# Stepwise mutation of a nanobody against a Trm112p-like protein

The target was a Trm112p-like protein from Roseimaritima.

Target sequence: MIDQELLALIRCPITNQPLKQASDDLVSRCNQGVTAGTLQDRGQRAVTEPIEQLLVTEDQQWGYPVRSEIPTLIPDWAIELAAMPAE

Starting nanobody, numbered sequentially along the chain: QVQLQESGGGLVQAGGSLRLSCAASGSISSDSIMGWYRQAPGKQREFVAISILSVLYAAGSVKGRFTISRDNAKNTVYLQMNSLEPEDTAVYYCNVKADRGEYWGQGTQVTVSA

This is the structural model for those sequences.
């Protein structure tokens, strides 16, 4: 679980938008892609580790997995959420 | 490739101070994430402090006692540990997350005696 104080201090490294915790449904959709081997990050690398927490921009364009209690705010590691198949 | 060189650990009495350093070699950009984690025997590794996008942040359990700083010219992150308590005893690990991957140091032992 990410610290709420840290969450308030960080911003999306691509758009500078505030970040919020993704819904469980969105995390589940991303994990379907992880399991299927079809989810890629912005650097075109497969996301192979299941996502327990995801931070998203307010407009829900970009998602950042939380790893080791820290959001992975690396532009090439971002997930482009608008590009994911609808369920 | 990123290689990490940690230093500054050791034995210290409660109430004392230590300063850890972690120098990263290789290609490191200012948007890399550098930080410190620790692992006490029998426990899971836990977050201590991080430098992320110009934000310097310490975990609540060490806030006010530990301060992270970063020198981008030297590709080095520091952890100033003040008012050390025996519960701070752990192996402290440097971590870097960058475009090409995640890297861990080998760890440095910090032991705080009563």
């Amino acid at each position: 679980m990410i610290d709420q104080e840290l969450l308030a201090l960080i911003r999306c490294p691509i758009t500078n938008q505030p970040l919020k915790q993704a819904s469980d449904d969105l995390v589940s959709r991303c994990n379907q892609g992880v399991t299927a081997g079809t989810l890629q990050d912005r650097g075109q690398r497969a996301v192979t580790e299941p996502i327990e927490q995801l931070l998203v921009t307010e407009d829900q364009q970009w998602g950042y997995p939380v790893r080791s209690e820290i959001p992975t705010l690396i532009p090439d590691w971002a997930i482009e959420l608008a590009a994911m198949p609808a369920e | 490739q990123v290689q990490l060189q940690e230093s500054g650990g050791g034995l210290v009495q409660a109430g004392g101070s230590l300063r850890l350093s972690c120098a990263a070699s290789g290609s490191i950009s200012s948007d890399s994430i550098m930080g410190w984690y620790r692992q006490a025997p029998g426990k899971q590794r836990e977050f201590v402090a991080i430098s992320i996008l110009s934000v310097l942040y310490a975990a609540g359990s060490v806030k006010g006692r530990f301060t992270i700083s970063r020198d981008n010219a030297k590709n080095t992150v520091y952890l100033q540990m003040n008012s050390l308590e025996p519960e701070d005893t752990a192996v402290y690990y440097c971590n870097v997350k960058a475009d090409r991957g995640e890297y861990w140091g080998q760890g440095t032992q910090v032991t705080v005696s009563a």

Each reported effect rests on a structure prediction model's scoring of the interface, so structures and outcomes alike were computed, not measured.

## Step 1: D31L+Y57A

D31L+Y57A gave a large predicted loss relative to the starting design. The binder's Tyr57, in CDR2, had hydrogen-bonded to target Asp3 and lain against Asp3, Glu5, Leu6 and Leu9, whereas Asp31, in CDR1, only grazed target Pro75. The mutant could not be placed reliably on the target. Removal of the aromatic ring was the likelier cause, although the two mutations were not separated.

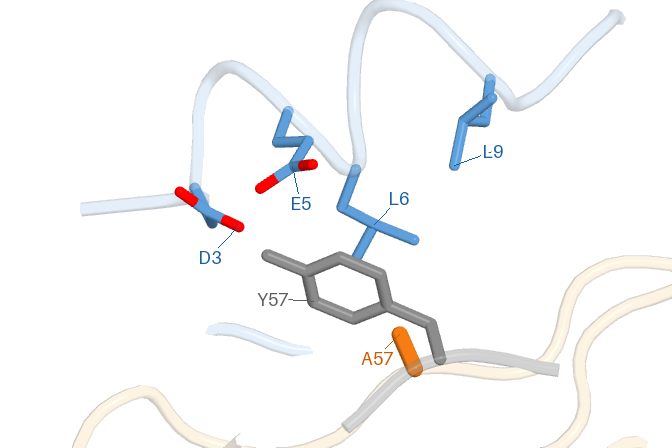
Y57A beside target Asp3, Glu5, Leu6 and Leu9, with the old side chain gray, the new one orange and target residues blue. These views use one predicted model apiece and draw its polar contacts as dashes; some don't hold up in repeat predictions, and the text doesn't count them.

## Step 2: R100D

Predicted affinity was essentially unchanged by R100D, which was not kept. Arginine and aspartate at this CDR3 position both made only marginal contact with target Arg45, which may explain why reversing the charge mattered so little. Elsewhere, the binder's Tyr57 lost its contact with target Leu9.

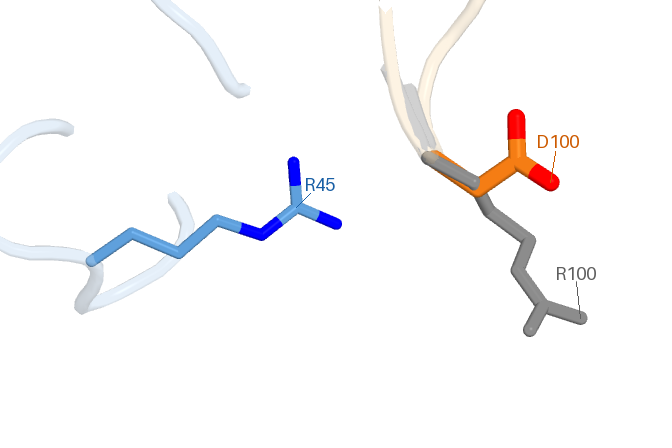
R100D with target Arg45.

## Step 3: I33F+Y57L

I33F+Y57L was computed to be strongly unfavorable. Ile33, in CDR1, had rested against target Thr72, Leu73 and Ile74, and no dependable model of the mutant complex emerged. Phenylalanine may have been too bulky for that loop, while leucine at binder position 57 kept hydrophobic character but lacked tyrosine's flat ring. Either mutation could have been responsible.

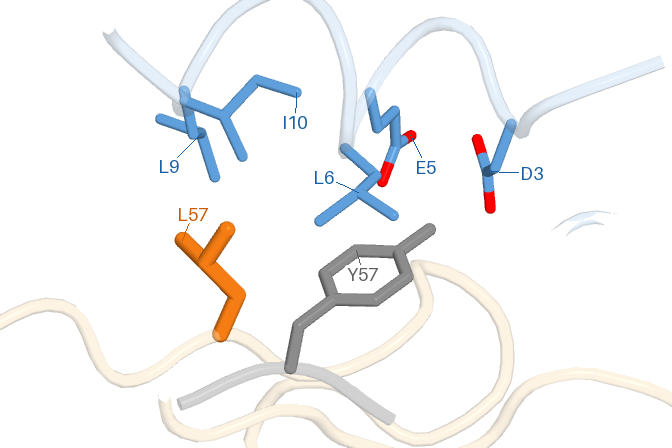
Y57L with target Asp3, Glu5, Leu6, Leu9 and Ile10.

## Step 4: I33L+G101R

With I33L+G101R, predicted affinity was lower. The binder's Leu33 still met target Thr72 and Ile74 but no longer reached Leu73. Arg101, in CDR3, only brushed target Trp77, as glycine had. The backbone hydrogen bond from framework Phe47 to target Glu69 disappeared, as did the contact between binder Lys97 and target Thr72. Moving the side-chain branch at position 33 may have disturbed the fit along this loop, though that mutation was not tested alone.

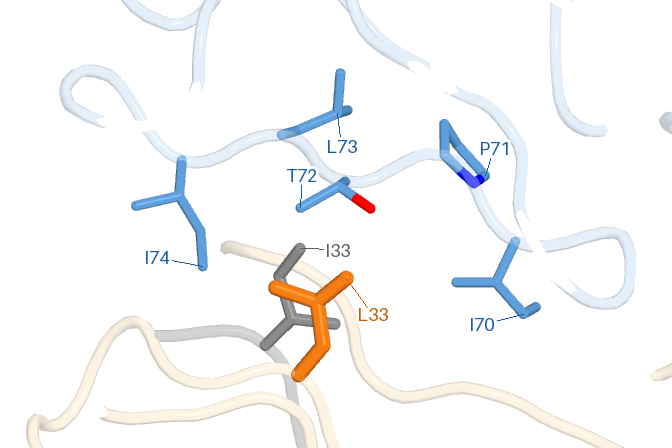
I33L with target Ile70, Pro71, Thr72, Leu73 and Ile74.

## Step 5: I50R

The single mutation I50R caused a large predicted loss. Ile50, in CDR2, had made a hydrophobic contact with target Ile70, and with arginine there the binding mode became uncertain. A long, charged side chain probably could not be accommodated against this nonpolar residue, where it would lose hydration with little in return.

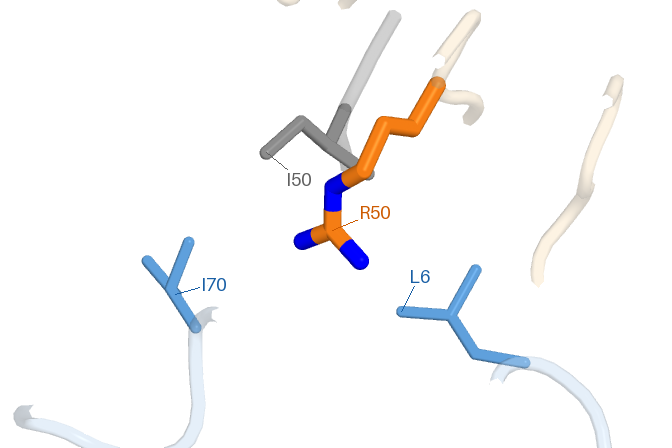
I50R with target Leu6 and Ile70.

## Step 6: S32R+Y57S

S32R+Y57S lowered predicted affinity. Ser32, in CDR1, had made no consistent contact with the target, and the mutant complex was too uncertain for new contacts to be assigned. Serine at binder position 57 retained a hydroxyl but could hardly cover the target surface from Asp3 to Leu9. This again suggested a need for the ring, without excluding a cost from Arg32.

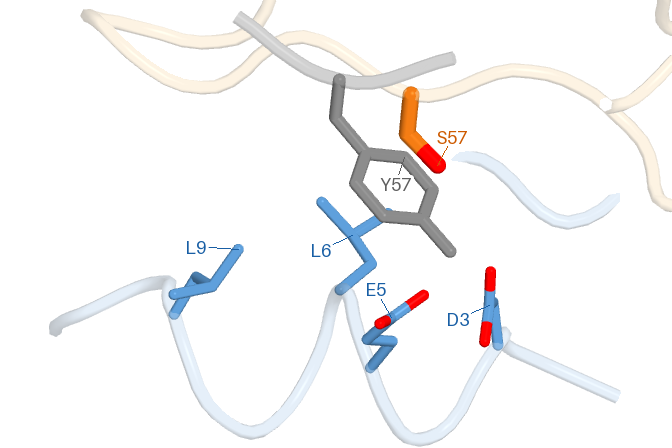
Y57S with target Asp3, Glu5, Leu6 and Leu9.

## Step 7: I52P+K97I

Predicted affinity was far lower after I52P+K97I. Ile52, in CDR2, had sat against target Pro71 and Leu73, and Lys97, in CDR3, against target Thr72 and Trp77. The mutant found no well-defined position on the target. Proline may have distorted CDR2, or the shorter, β-branched isoleucine may have fitted poorly where the flexible lysine had lain.

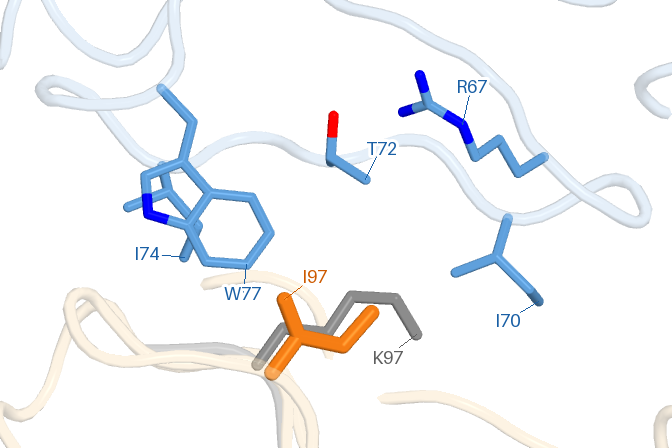
K97I with target Arg67, Ile70, Thr72, Ile74 and Trp77.

## Step 8: L53H

L53H was computed to be neutral and was not carried forward. Histidine at this CDR2 position lay against target Pro13 and Leu73, just as leucine had. The site apparently tolerated a more polar side chain of similar size, but the imidazole gained no hydrogen bond to the target.

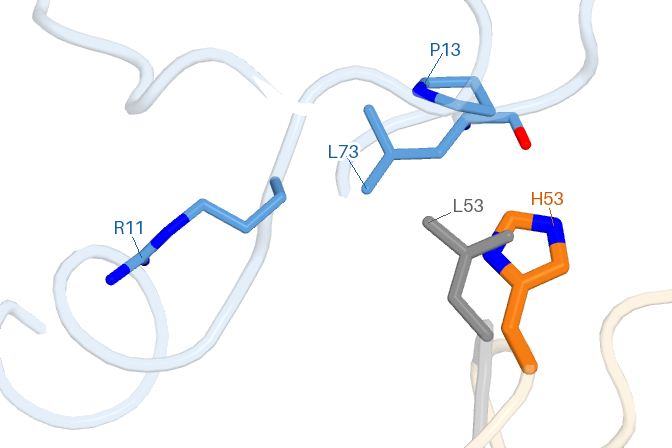
L53H with target Arg11, Pro13 and Leu73.

## Step 9: S32E+D99Y

S32E+D99Y left predicted affinity about the same and was set aside. In CDR3, Tyr99 preserved the backbone hydrogen bonds that Asp99 had made to target Arg45 and Trp77. It added hydrogen bonds to target Asp41, Arg45 and the Gly43 backbone, and lay against these residues, Asp76 and Trp77. The binder's Glu32 made no lasting contact.

Meanwhile, framework Tyr37 lost its packing against target Ser68, and framework Phe47 lost both its hydrogen bond and its packing with target Glu69. These losses may have offset the new interactions.

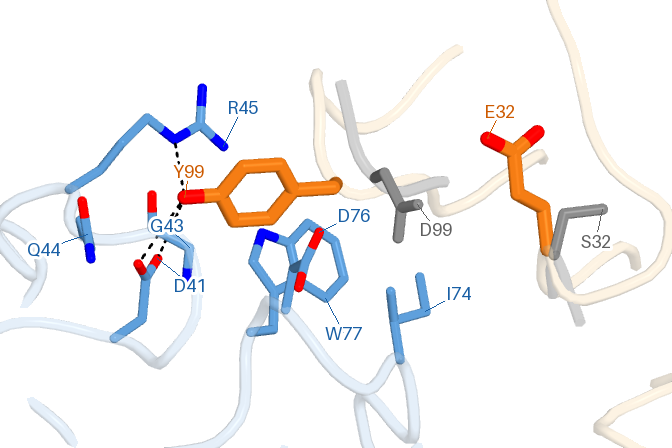
S32E+D99Y with target Asp41, Gly43, Gln44, Arg45, Ile74, Asp76 and Trp77.

## Step 10: I52P+D99N

A large predicted loss followed I52P+D99N, and the complex could not be modelled with confidence. The binder's Asp99 had engaged target Arg45 and Trp77 through its backbone, which asparagine should also have been able to do. Pro52, shared with step 7, was the stronger suspect, because proline restricts the backbone and could have pulled CDR2 away from target Pro71 and Leu73.

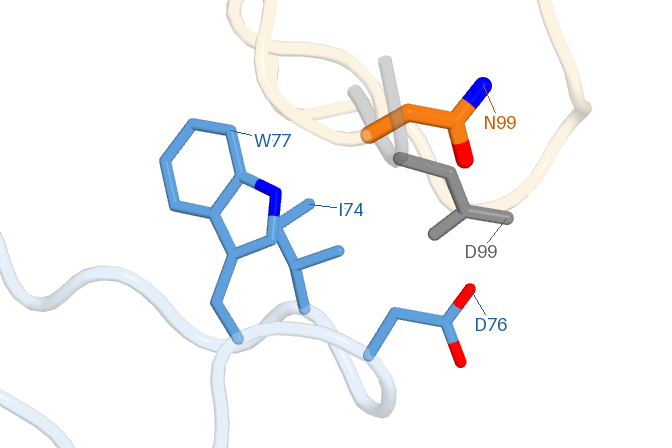
D99N with target Ile74, Asp76 and Trp77.

## Step 11: I52A+R100T

I52A+R100T was computed to be unfavorable. The binder's Ala52 lost the contacts that isoleucine had made with target Pro71 and Leu73, and Thr100 gave up a glancing contact with target Arg45. The hydrogen bond between framework Phe47 and target Glu69 also went. The missing hydrophobic bulk at position 52 seemed the likelier explanation, since position 100 had already tolerated a charge reversal.

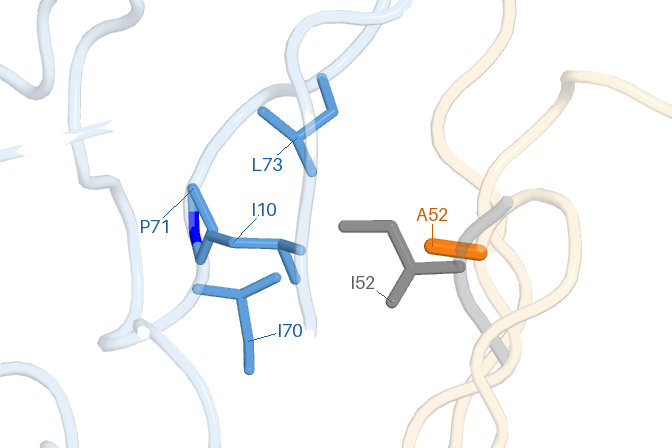
I52A with target Ile10, Ile70, Pro71 and Leu73.

## Step 12: Y57G+G101R

Y57G+G101R sharply reduced predicted affinity and left no reliable binding mode. Glycine removed the whole binder side chain that had covered target Asp3, Glu5, Leu6 and Leu9, and may also have loosened CDR2. Binder position 101 had only skimmed target Trp77. An effect of Arg101 could not be excluded, but the result matched the other designs lacking a ring at position 57.

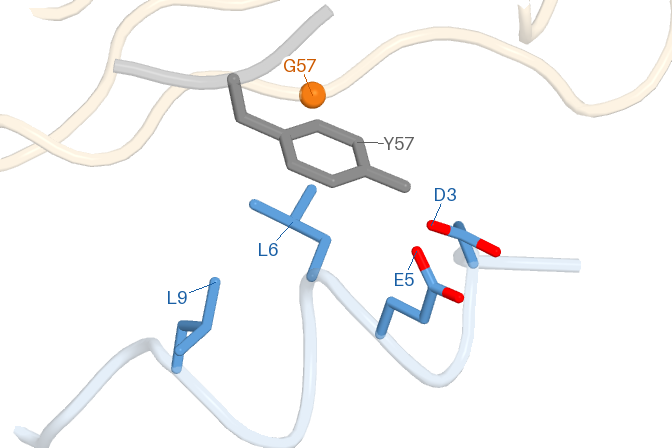
Y57G with target Asp3, Glu5, Leu6 and Leu9.

## Step 13: R100Q

R100Q made no appreciable difference to predicted affinity, so the starting nanobody remained the best design so far. The faint contact between binder Arg100 and target Arg45 vanished with glutamine. Together with R100D, this suggested that the side chain contributed little in the starting design, whatever its charge.

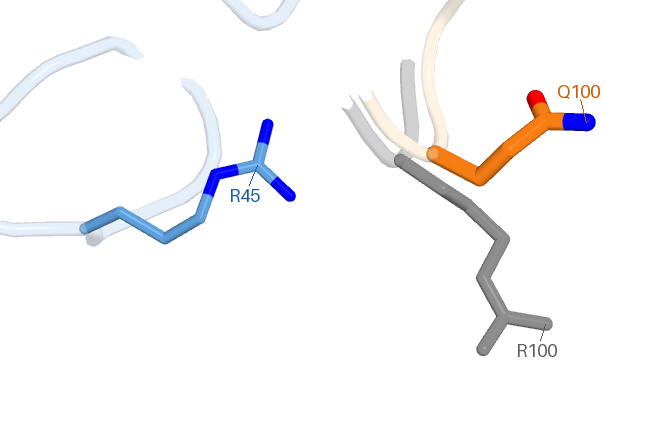
R100Q with target Arg45.

## Step 14: Y57F

Y57F gave a predicted gain and became the best design so far. The binder's Phe57 stayed against target Asp3, Glu5 and Leu6, but lacked the hydrogen bond to Asp3 and the contact with Leu9. Hydrogen bonds from framework Tyr37 and Phe47 to target Ser68 and Glu69, respectively, were also lost. The ring thus appeared sufficient without its hydroxyl, but the contacts did not explain the gain.

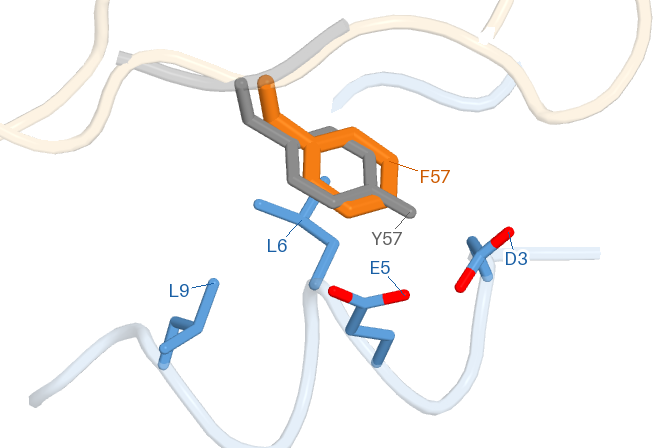
Y57F with target Asp3, Glu5, Leu6 and Leu9.

## Step 15: I52L

Adding I52L to the Y57F design had no clear effect on predicted affinity, and Ile52 was retained. Leucine made the same contacts with target Pro71 and Leu73. Set beside the alanine and proline variants, this suggested that the position needed aliphatic bulk but was indifferent to where the side chain branched.

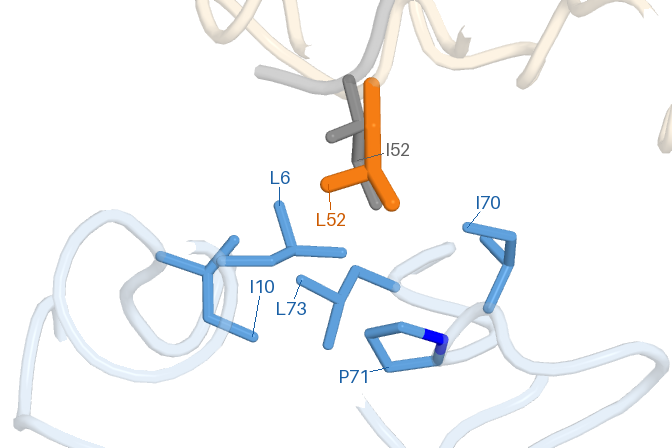
I52L with target Leu6, Ile10, Ile70, Pro71 and Leu73.

## Step 16: I50V+K97M

Predicted affinity was higher with I50V+K97M, and both mutations joined Y57F in the best design so far. The binder's Val50 kept the contact with target Ile70. Met97 stayed against target Trp77 and exchanged Thr72 for Arg67. Framework Tyr37 regained its hydrogen bond to the backbone of target Ser68, and binder Glu102 formed another to the same serine.

Methionine is unbranched and flexible like lysine but uncharged, which plausibly suited a site between an arginine and a tryptophan. Its contribution could not be separated from that of Val50.

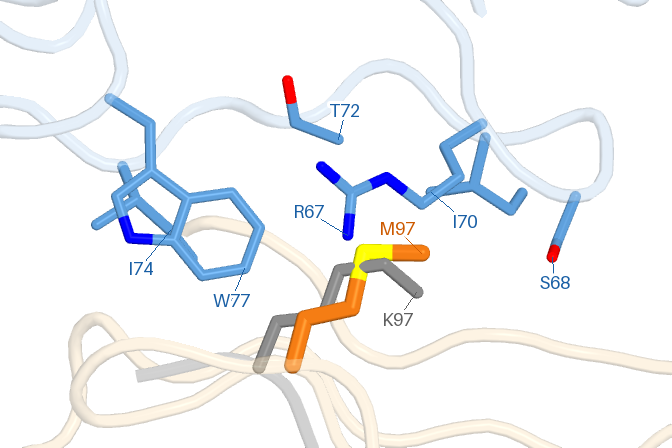
K97M with target Arg67, Ser68, Ile70, Thr72, Ile74 and Trp77.

## Step 17: F57Y+G101R

F57Y+G101R was computed to be favorable and was carried forward. In the preceding design, binder Phe57 had contacted target Asp3, Glu5, Leu6 and Leu9; tyrosine kept these contacts and restored the hydrogen bond to Asp3. Binder Arg101 lightly touched target Arg67 and Trp77, where glycine had grazed only Trp77, and the neighboring Arg100 gained a hydrogen bond to the backbone of target Asp76.

Tyrosine had been less favorable than phenylalanine in step 14, so its hydroxyl was not an obvious source of the gain. Arg101 may have helped indirectly by repositioning CDR3, but it was never tested alone and had appeared in two unfavorable pairs.

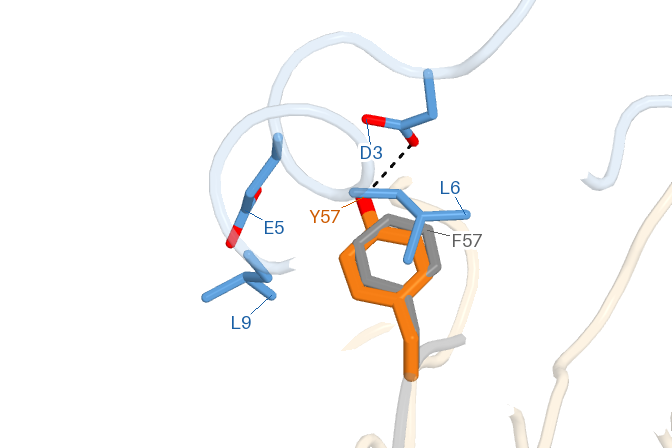
F57Y with target Asp3, Glu5, Leu6 and Leu9.

## Step 18: S32G+I33L

S32G+I33L produced a large predicted loss against the best design so far and was discarded. In CDR1, Gly32 lost serine's slight contact with target Ile74, and Leu33 kept Ile74 but lost target Thr72. As in step 4, leucine covered less of this loop than isoleucine, suggesting that the β-branched shape mattered. Added flexibility from glycine may also have contributed.

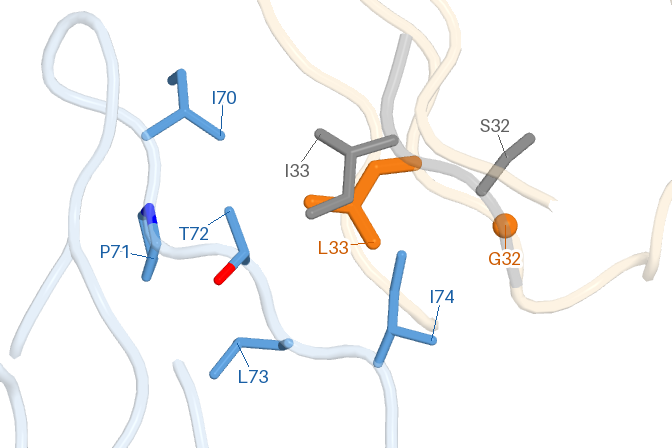
S32G+I33L with target Ile70, Pro71, Thr72, Leu73 and Ile74.

## Final design: I50V+K97M+G101R

The best design overall came from step 17. Because position 57 had reverted to tyrosine, it differed from the start only by I50V+K97M+G101R. Its predicted affinity was much higher than that of the starting nanobody, and its interface was modelled with confidence.

Final sequence: QVQLQESGGGLVQAGGSLRLSCAASGSISSDSIMGWYRQAPGKQREFVAVSILSVLYAAGSVKGRFTISRDNAKNTVYLQMNSLEPEDTAVYYCNVMADRREYWGQGTQVTVSA

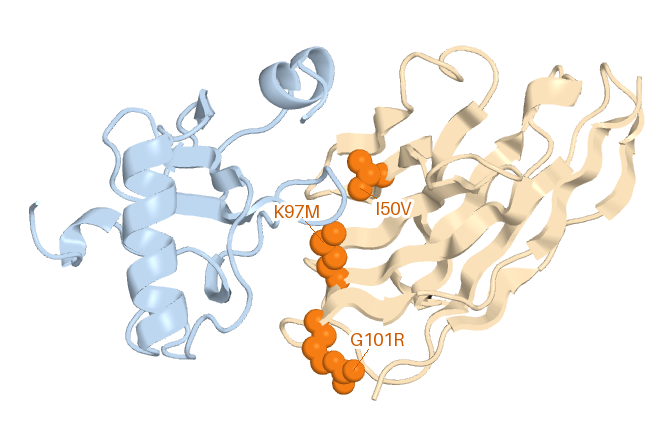
The final complex, with the target pale blue, the binder pale orange and the side chains that differ from the start as orange spheres.

## What the predictions favored

The predictions favored a close hydrophobic fit to the target loop from Ile70 to Ile74. On the binder, this meant isoleucine at position 33, valine or isoleucine at 50, and isoleucine or leucine at 52, while position 53 accepted leucine or histidine. The target surface from Asp3 to Leu9 called for an aromatic ring at binder position 57, either tyrosine or phenylalanine. Nearby, the binder's Val55 contacted target Leu9 and its Lys63 formed a salt bridge with target Glu5. Neither was varied, nor were framework Tyr37 and Phe47, which met target Ser68 and Ile70.

In CDR3, the favored design placed Met97 against target Arg67 and Trp77 and carried Arg101, although each was introduced as part of a pair. The binder's Arg100 was replaceable early on but may have mattered more in the final design, where it formed a salt bridge with target Asp41 and a hydrogen bond to the Asp76 backbone, despite lying close to the like-charged Arg45.

The predictions disfavored arginine at binder position 50 and, on the evidence of paired mutations, nonaromatic residues at 57, proline or alanine at 52, and leucine or phenylalanine at 33. Extra hydrogen bonds, such as those made by Tyr99, did not ensure a predicted gain.